# Designing a minibinder along the strand of a hydrogenase regulator

A methionine sits midway along a strand of our target, the iron-only hydrogenase system regulator from Clostridia, its flexible, oily side chain flanked by an arginine and a glycine.

The target sequence, which may be one domain of the protein: MEHLTIMGLRLDHRKDIAPKVQEVLTRYGDRILCRMGLPDPAKEDGIITLYMNTSVQETEEFSRELTAIDGVSVSHMRI

The starting 73-residue minibinder: GKNYPVSVDLKVFPDDTEADKQAKRELALSLAEGLVDLAVPLAGKTPKDLEIKGVVVKEENGYISAVINFVIN

Modelled complex:
């Protein structure tokens, strides 16, 4: 594997976005090595952390699909 | 208080042995426990406010998953 992508998602639970986010994650499921989910109760947000085997281009496309969903924030890094 | 989940999913590879899978179950659970510990201060609470309601570890859809449901009072 050339590189590992670590991606953080913040999901605004005040919007009904979980099914939309899940649909995107499912389409990339073969590239997701680890997924962690936890709540941020004080902000009424969900937090998802992903470890992925994706190229730069795949990461950018995946990130764009996620941020197109209103209420989703994404940050990522390559290592 | 509200009921919250944390989850950890670790990918299962075709060549994983049963020993590999057992190690992943233990790791997934250990990480999930850490996420619960993180969620408590995020809620502005302390460990005494925490009540565990359920723990599930299973293999499904190509992942070994650990889910902990808890309440913060």
């Amino acid at each position: 594997m050339e590189h590992l992508t670590i991606m953080g998602l913040r999901l605004d639970h005040r919007k009904d976005i979980a099914p939309k986010v899940q649909e995107v994650l499912t389409r990339y499921g073969d590239r997701i090595l680890c997924r962690m989910g936890l709540p941020d109760p004080a902000k009424e947000d969900g937090i998802i952390t992903l470890y992925m085997n994706t190229s730069v281009q795949e990461t950018e496309e995946f990130s764009r699909e996620l941020t197109a969903i209103d209420g989703v924030s994404v940050s990522h890094m390559r290592i | 208080g509200k009921n919250y989940p944390v989850s950890v999913d670790l990918k299962v590879f075709p060549d994983d042995t049963e020993a590999d899978k057992q190690a992943k179950r233990e790791l997934a659970l250990s990480l999930a426990e850490g996420l619960v510990d993180l969620a408590v201060p995020l809620a502005g609470k302390t460990p005494k406010d925490l009540e565990i309601k359920g723990v599930v570890v299973k293999e499904e859809n190509g992942y070994i998953s650990a889910v902990i449901n808890f309440v913060i009072n």

All structures and changes in binding here come from computation, not experiment.

At the start, the binder's first strand forms backbone hydrogen bonds with target L33, R35 and G37, while its first helix lies against that methionine, M36, and target L38 and P41. Each variant is built on and compared with the template, meaning the best design so far.

## 1. P41A

P41A is expected to improve binding. Binder position 41, in the first helix, makes no steady target contact as either residue, but its neighbour L42 now rests against target D40. Proline disrupts helices, so alanine may help this stretch settle. The substitution joins the template.

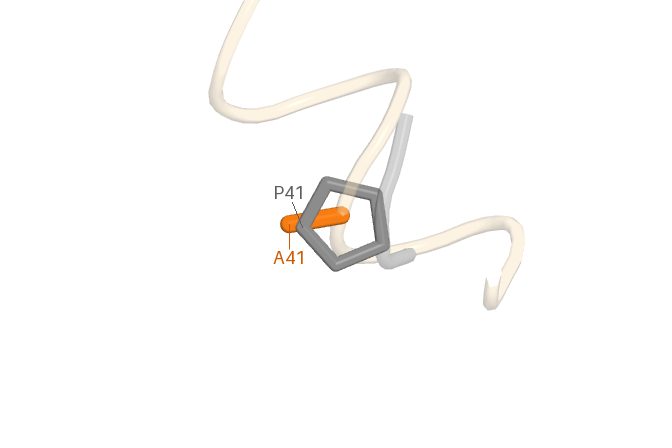
Binder P41A, with the old side chain in gray and the new in orange; target residues, blue in other close-ups, are too distant to draw. Here and below, any dashes link polar atoms that lie close in one sampled model; the text goes by what most predictions agree on, which may be fewer bonds.

## 2. V6H, S7Y and L42M

With V6H, S7Y and L42M, the binder is predicted to bind far more weakly than the template. Beforehand, strand residues V6 and S7 meet target L38 and G37, and helix residue L42 meets target D40. The variant cannot be placed reliably on the target, so its contacts offer no explanation.

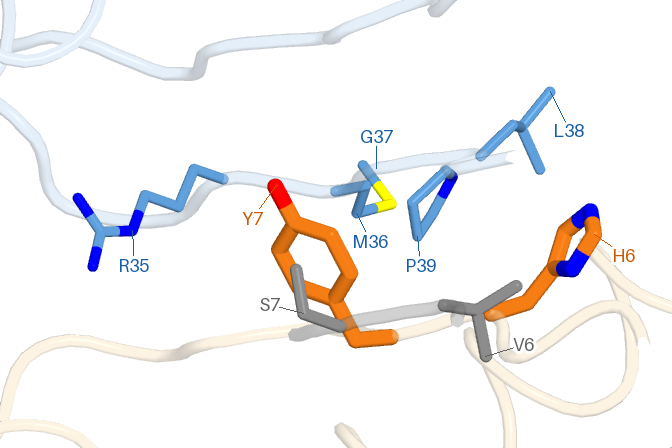
Binder S7Y and V6H beside the target stretch from R35 to P39.

## 3. Y63F

Y63F is likely an improvement in predicted binding. The tyrosine, on the binder's third strand, hydrogen-bonds to the backbone of target G29 and I32. Phenylalanine lacks the hydroxyl and instead leans on I32, while binder K11 gains a hydrogen bond to the backbone of target D30. A nonpolar ring may suit this spot better, and it is carried forward.

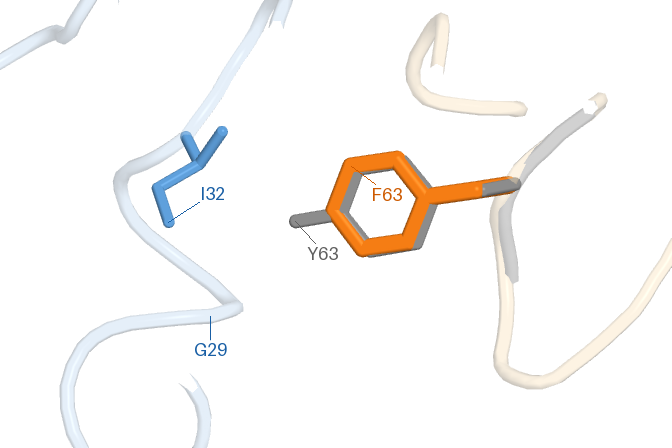
Binder Y63F with target G29 and I32.

## 4. P5A

The prediction classes P5A as affinity-neutral. This first-strand position only grazes the target around G37 and P39, before and after. Binder S7 gains a hydrogen bond to the backbone of target G37, and binder L35 reaches target L38, without evident benefit. The template is unchanged.

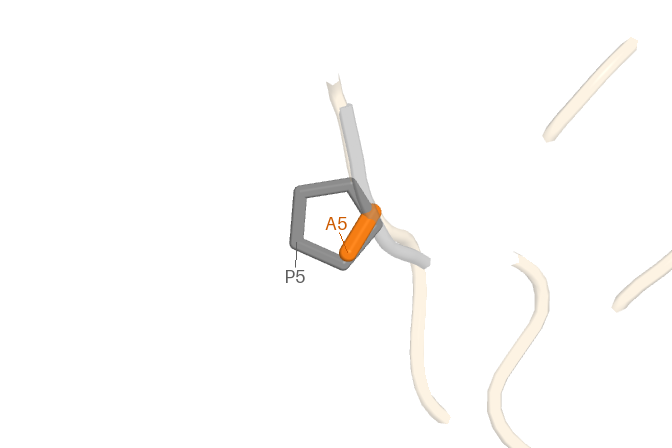
Binder P5A, with no target residue near enough to draw.

## 5. Q22E

If Q22E is applied, binding is predicted to stay flat. Neither glutamine nor glutamate at this first-helix position holds a steady contact with the target, which probably explains why the added charge matters little. The template keeps Q22.

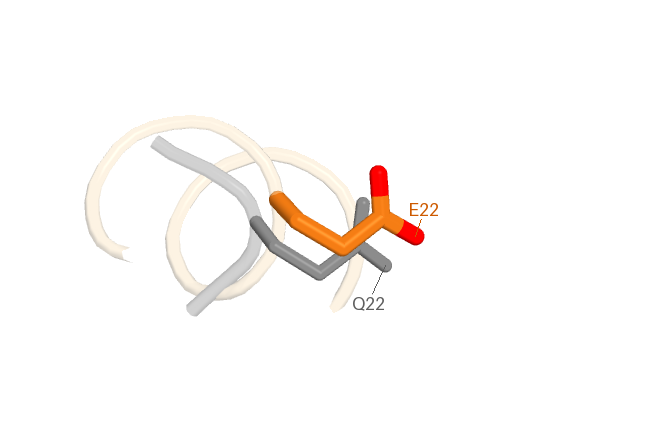
Binder Q22E, with no target residue within drawing range.

## 6. L35Y

L35Y is expected to weaken binding sharply. In the binder's helix, L35 sits against target M36. Tyrosine touches both M36 and target L38, and binder V8 also meets M36, but binder L42 loses target D40. The larger ring may shift the helix out of its preferred position. Leucine stays.

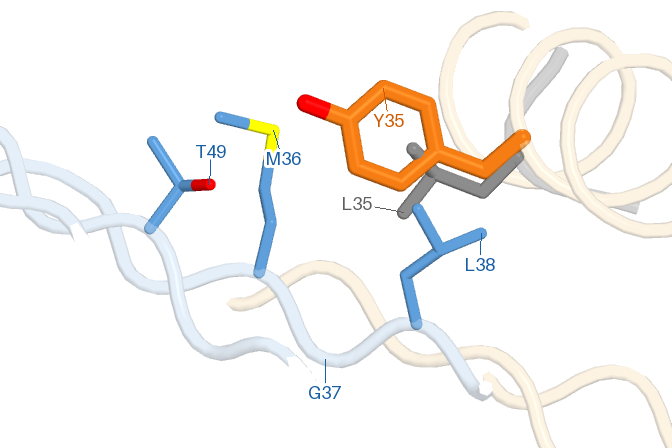
Binder L35Y among target M36, G37, L38 and T49.

## 7. L35G, L42R and A43K

Carrying L35G, L42R and A43K in its helix, the binder is modelled as binding far more weakly than the template. Glycine gives up the contact with target M36, R42 forms a salt bridge with target D40, and K43 stays against target P41. Binder L38 also loses target L38, and binder A39 moves from target P39 to P41.

Lost hydrophobic contact and a more flexible helix could outweigh the salt bridge, though the substitutions cannot be judged separately. None is kept.

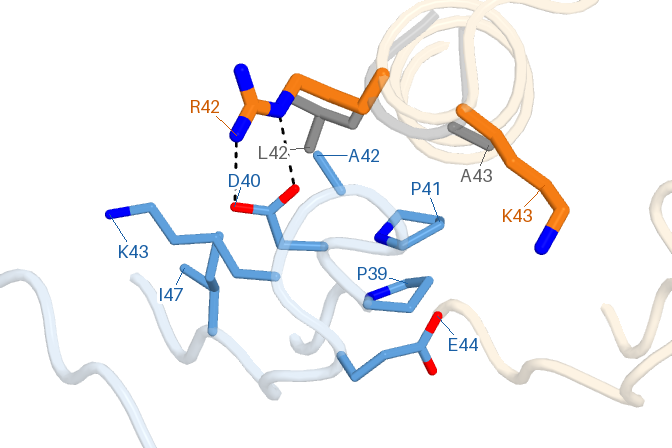
Binder L42R and A43K near target residues including D40, P41 and E44.

## 8. P5A, V6T and D9S

Together, P5A, V6T and D9S are a likely improvement in computed binding. All lie in the first strand. A5 remains peripheral, while T6 trades valine's contact with target L38 for a light touch on G37 and P39. S9 keeps the backbone hydrogen bond to target R35. Meanwhile, binder L35 and L42 both close onto target L38.

P5A alone is predicted to be neutral, which points to V6T, D9S or the combination, perhaps through a better-seated helix. All three enter the template.

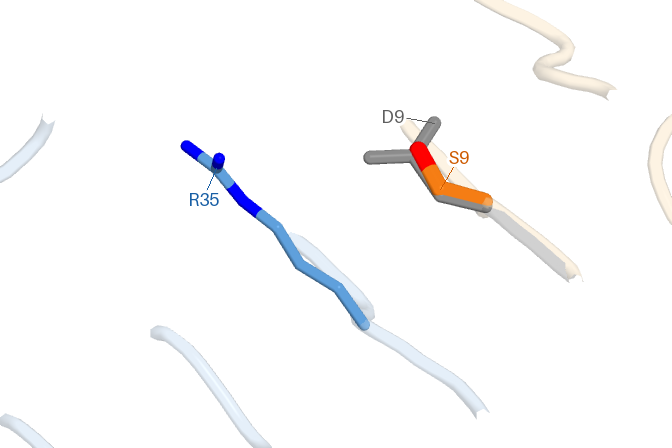
Binder D9S beside target R35.

## 9. S7A, K11L and F70H

The variant with S7A, K11L and F70H is predicted to be strongly affinity-reducing. Backbone pairing survives at binder positions 7 and 11, but their side-chain hydrogen bonds to the backbone of target G37 and D30 vanish. L11 lies against target I32 and L33, and third-strand position 70 still only brushes target P39. Binder L35 and L42 both lose target L38. The missing polar bonds are a plausible cause, though not an isolated one, and the template stands.

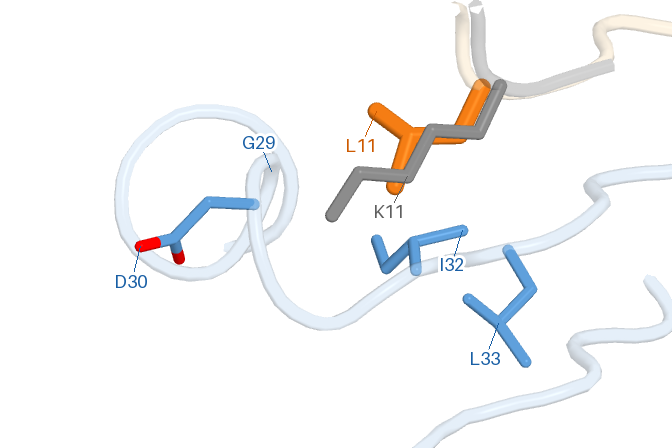
Binder K11L with target G29, D30, I32 and L33.

## 10. A39F

If A39F is applied, predicted binding drops steeply. The helix alanine fits against target P39, and phenylalanine extends to target P41 too. However, binder Y4 loses P41, and binder L42 leaves target L38 for P41. The ring appears to displace its neighbours, so alanine stays.

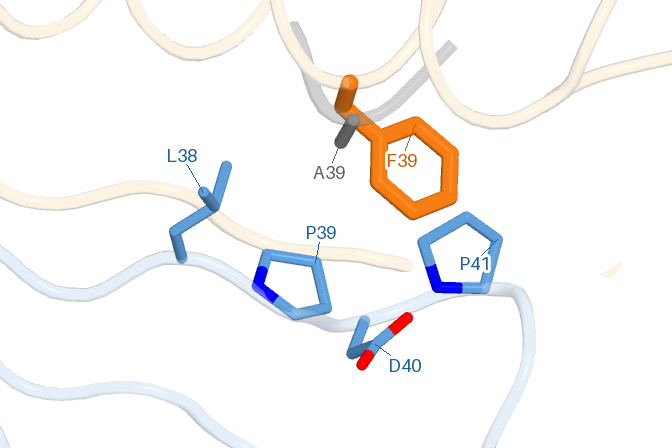
Binder A39F against target L38, P39, D40 and P41.

## 11. S9D, A41K and N69D

S9D, A41K and N69D are expected to weaken binding greatly. Binder D9 keeps the backbone bond to target R35 and adds side-chain contact and a salt bridge with it. Helix position 41 and third-strand position 69 have no steady target contact before or after. The contacts do not explain the loss, and the variant is dropped.

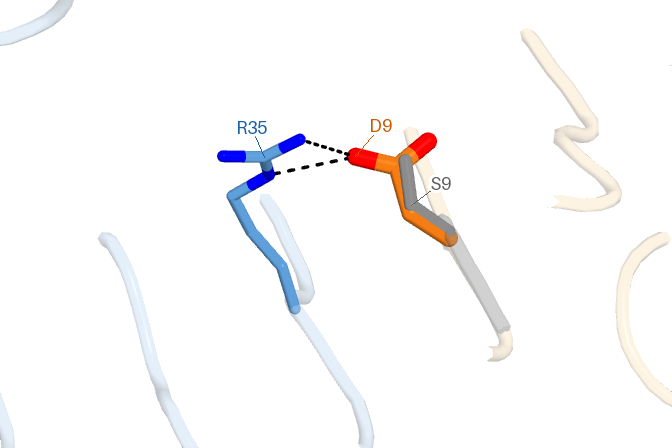
Binder S9D next to target R35.

## 12. K11F

With K11F, the binder is computed to bind much more weakly than the template. Phenylalanine preserves the backbone pairing and side-chain contact with target L33, but can only rest against target D30, where lysine donates a hydrogen bond to the backbone. That bond also disappears in the K11L variant, suggesting that lysine's polar tip matters. K11 stays.

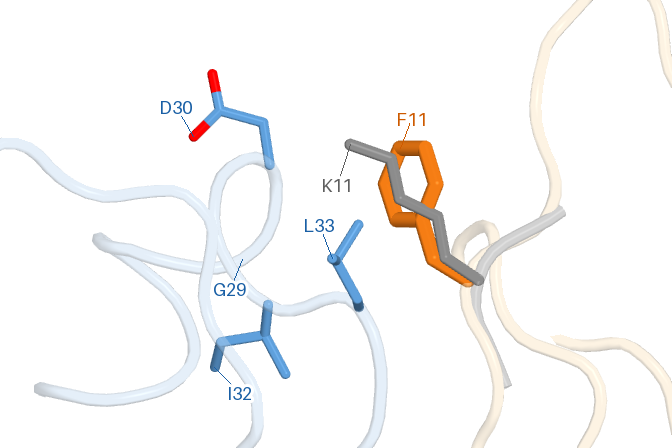
Binder K11F with target G29, D30, I32 and L33.

## 13. S7M, A39Y and F63K

S7M, A39Y and F63K are likely a major setback for predicted binding. In the template, these positions meet target G37, P39 and I32, respectively. No dependable bound arrangement emerges for the variant, so its contacts are unknown. A39Y resembles the unfavorable A39F, but any of the substitutions could contribute. None is carried forward.

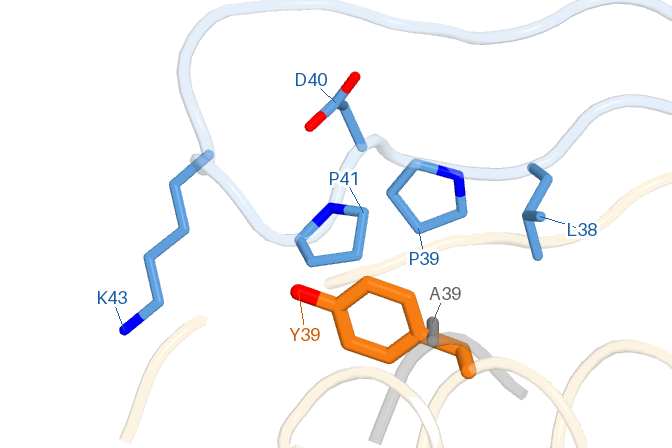
Binder A39Y near target L38, P39, D40, P41 and K43.

## 14. L35E

The prediction classes L35E as strongly affinity-reducing. Glutamate still reaches target M36 and L38 from the helix, but puts a charge against nonpolar side chains, probably at a cost in lost hydration. Binder F13 also loses target L33, although binder T6 and V8 gain contact with target P39 and M36. Leucine is retained.

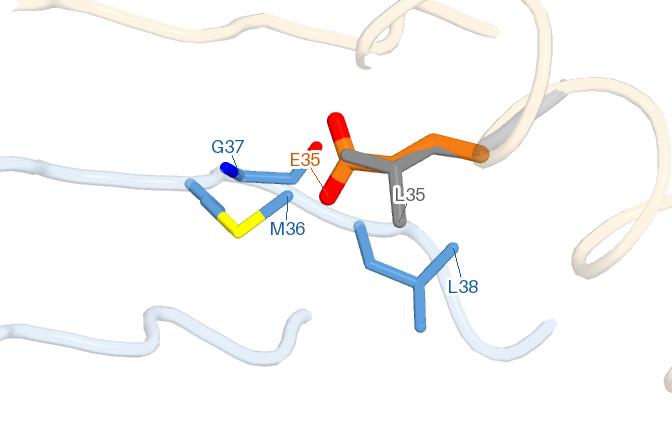
Binder L35E beside target M36, G37 and L38.

## 15. V8M

If V8M is applied, binding is predicted to fall a long way. The first-strand valine only skims target R35 and M36, whereas methionine presses against M36. That added contact does not explain the loss; one possibility is that compact, branched valine supports the strand better. The template keeps V8.

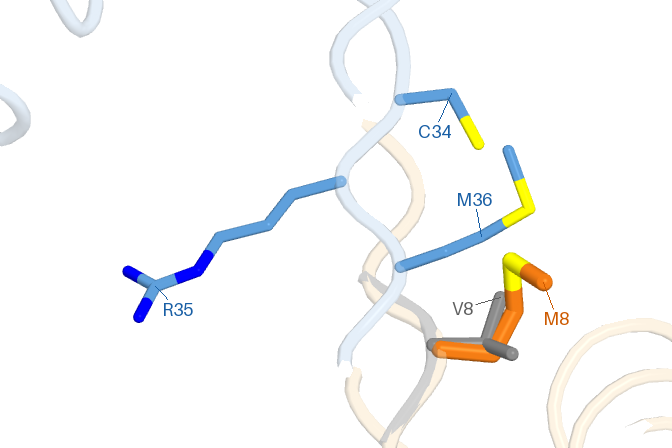
Binder V8M with target C34, R35 and M36.

## 16. L10F

L10F is expected to leave binding about as it is. Both side chains reach from the first strand to target C34, and binder V8 gains contact with target M36. There seems to be room for a ring here but no reward for it, so L10 remains.

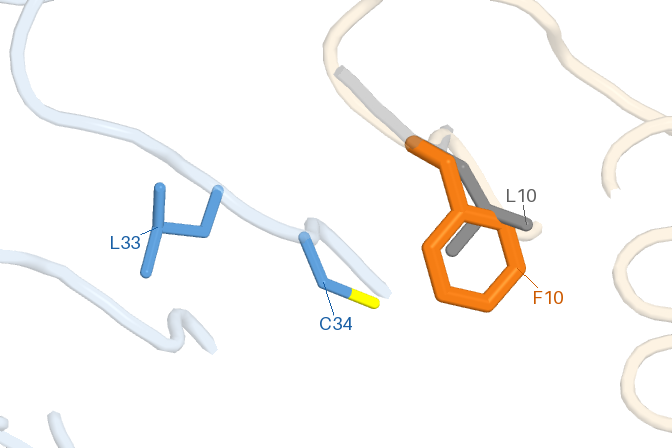
Binder L10F beside target L33 and C34.

## What this target wants from a binder

The best design overall is variant 8, which carries P5A, V6T, D9S, P41A and Y63F and is predicted to bind far better than the start.

Its sequence: GKNYATSVSLKVFPDDTEADKQAKRELALSLAEGLVDLAVALAGKTPKDLEIKGVVVKEENGFISAVINFVIN

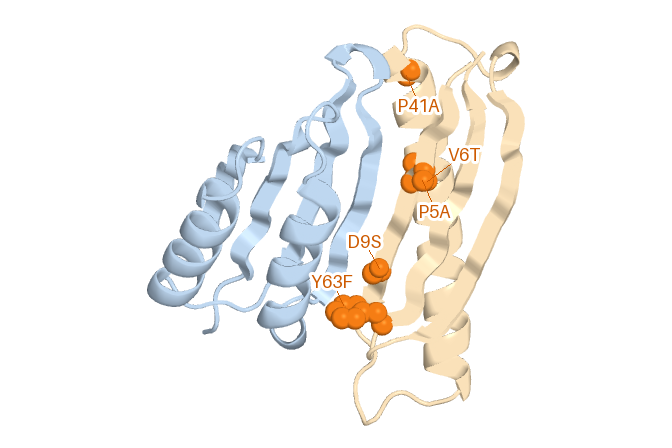
The final complex, with the target in pale blue, the binder in pale orange and side chains that differ from the start as orange spheres.

The predictions favor a binder strand whose positions 7, 9 and 11 pair with the backbone of target G37, R35 and L33. Serine at 7 and lysine at 11 add side-chain hydrogen bonds to the target backbone, with the clearer evidence for lysine. Valine is preferred to methionine at 8, while 10 accepts leucine or phenylalanine.

Around that strand, they favor well-fitted nonpolar side chains: leucine at binder 35 against target M36 and L38, alanine at 39 against target P39, and phenylalanine at 63 against target I32. Binder Y4, F13, L38, L42 and A43 extend this surface, and binder K2 forms a salt bridge with target E44. Within the helix, alanine is preferred to proline at 41.

The predictions argue against a bulky ring or a negative charge at binder 35, a large side chain at 39, and a purely hydrophobic one at 11. Added salt bridges to target R35 or D40 do not rescue the variants that carry them, so the favored approach is to preserve the backbone hydrogen bonds and the close fit of the helix before seeking extra contacts.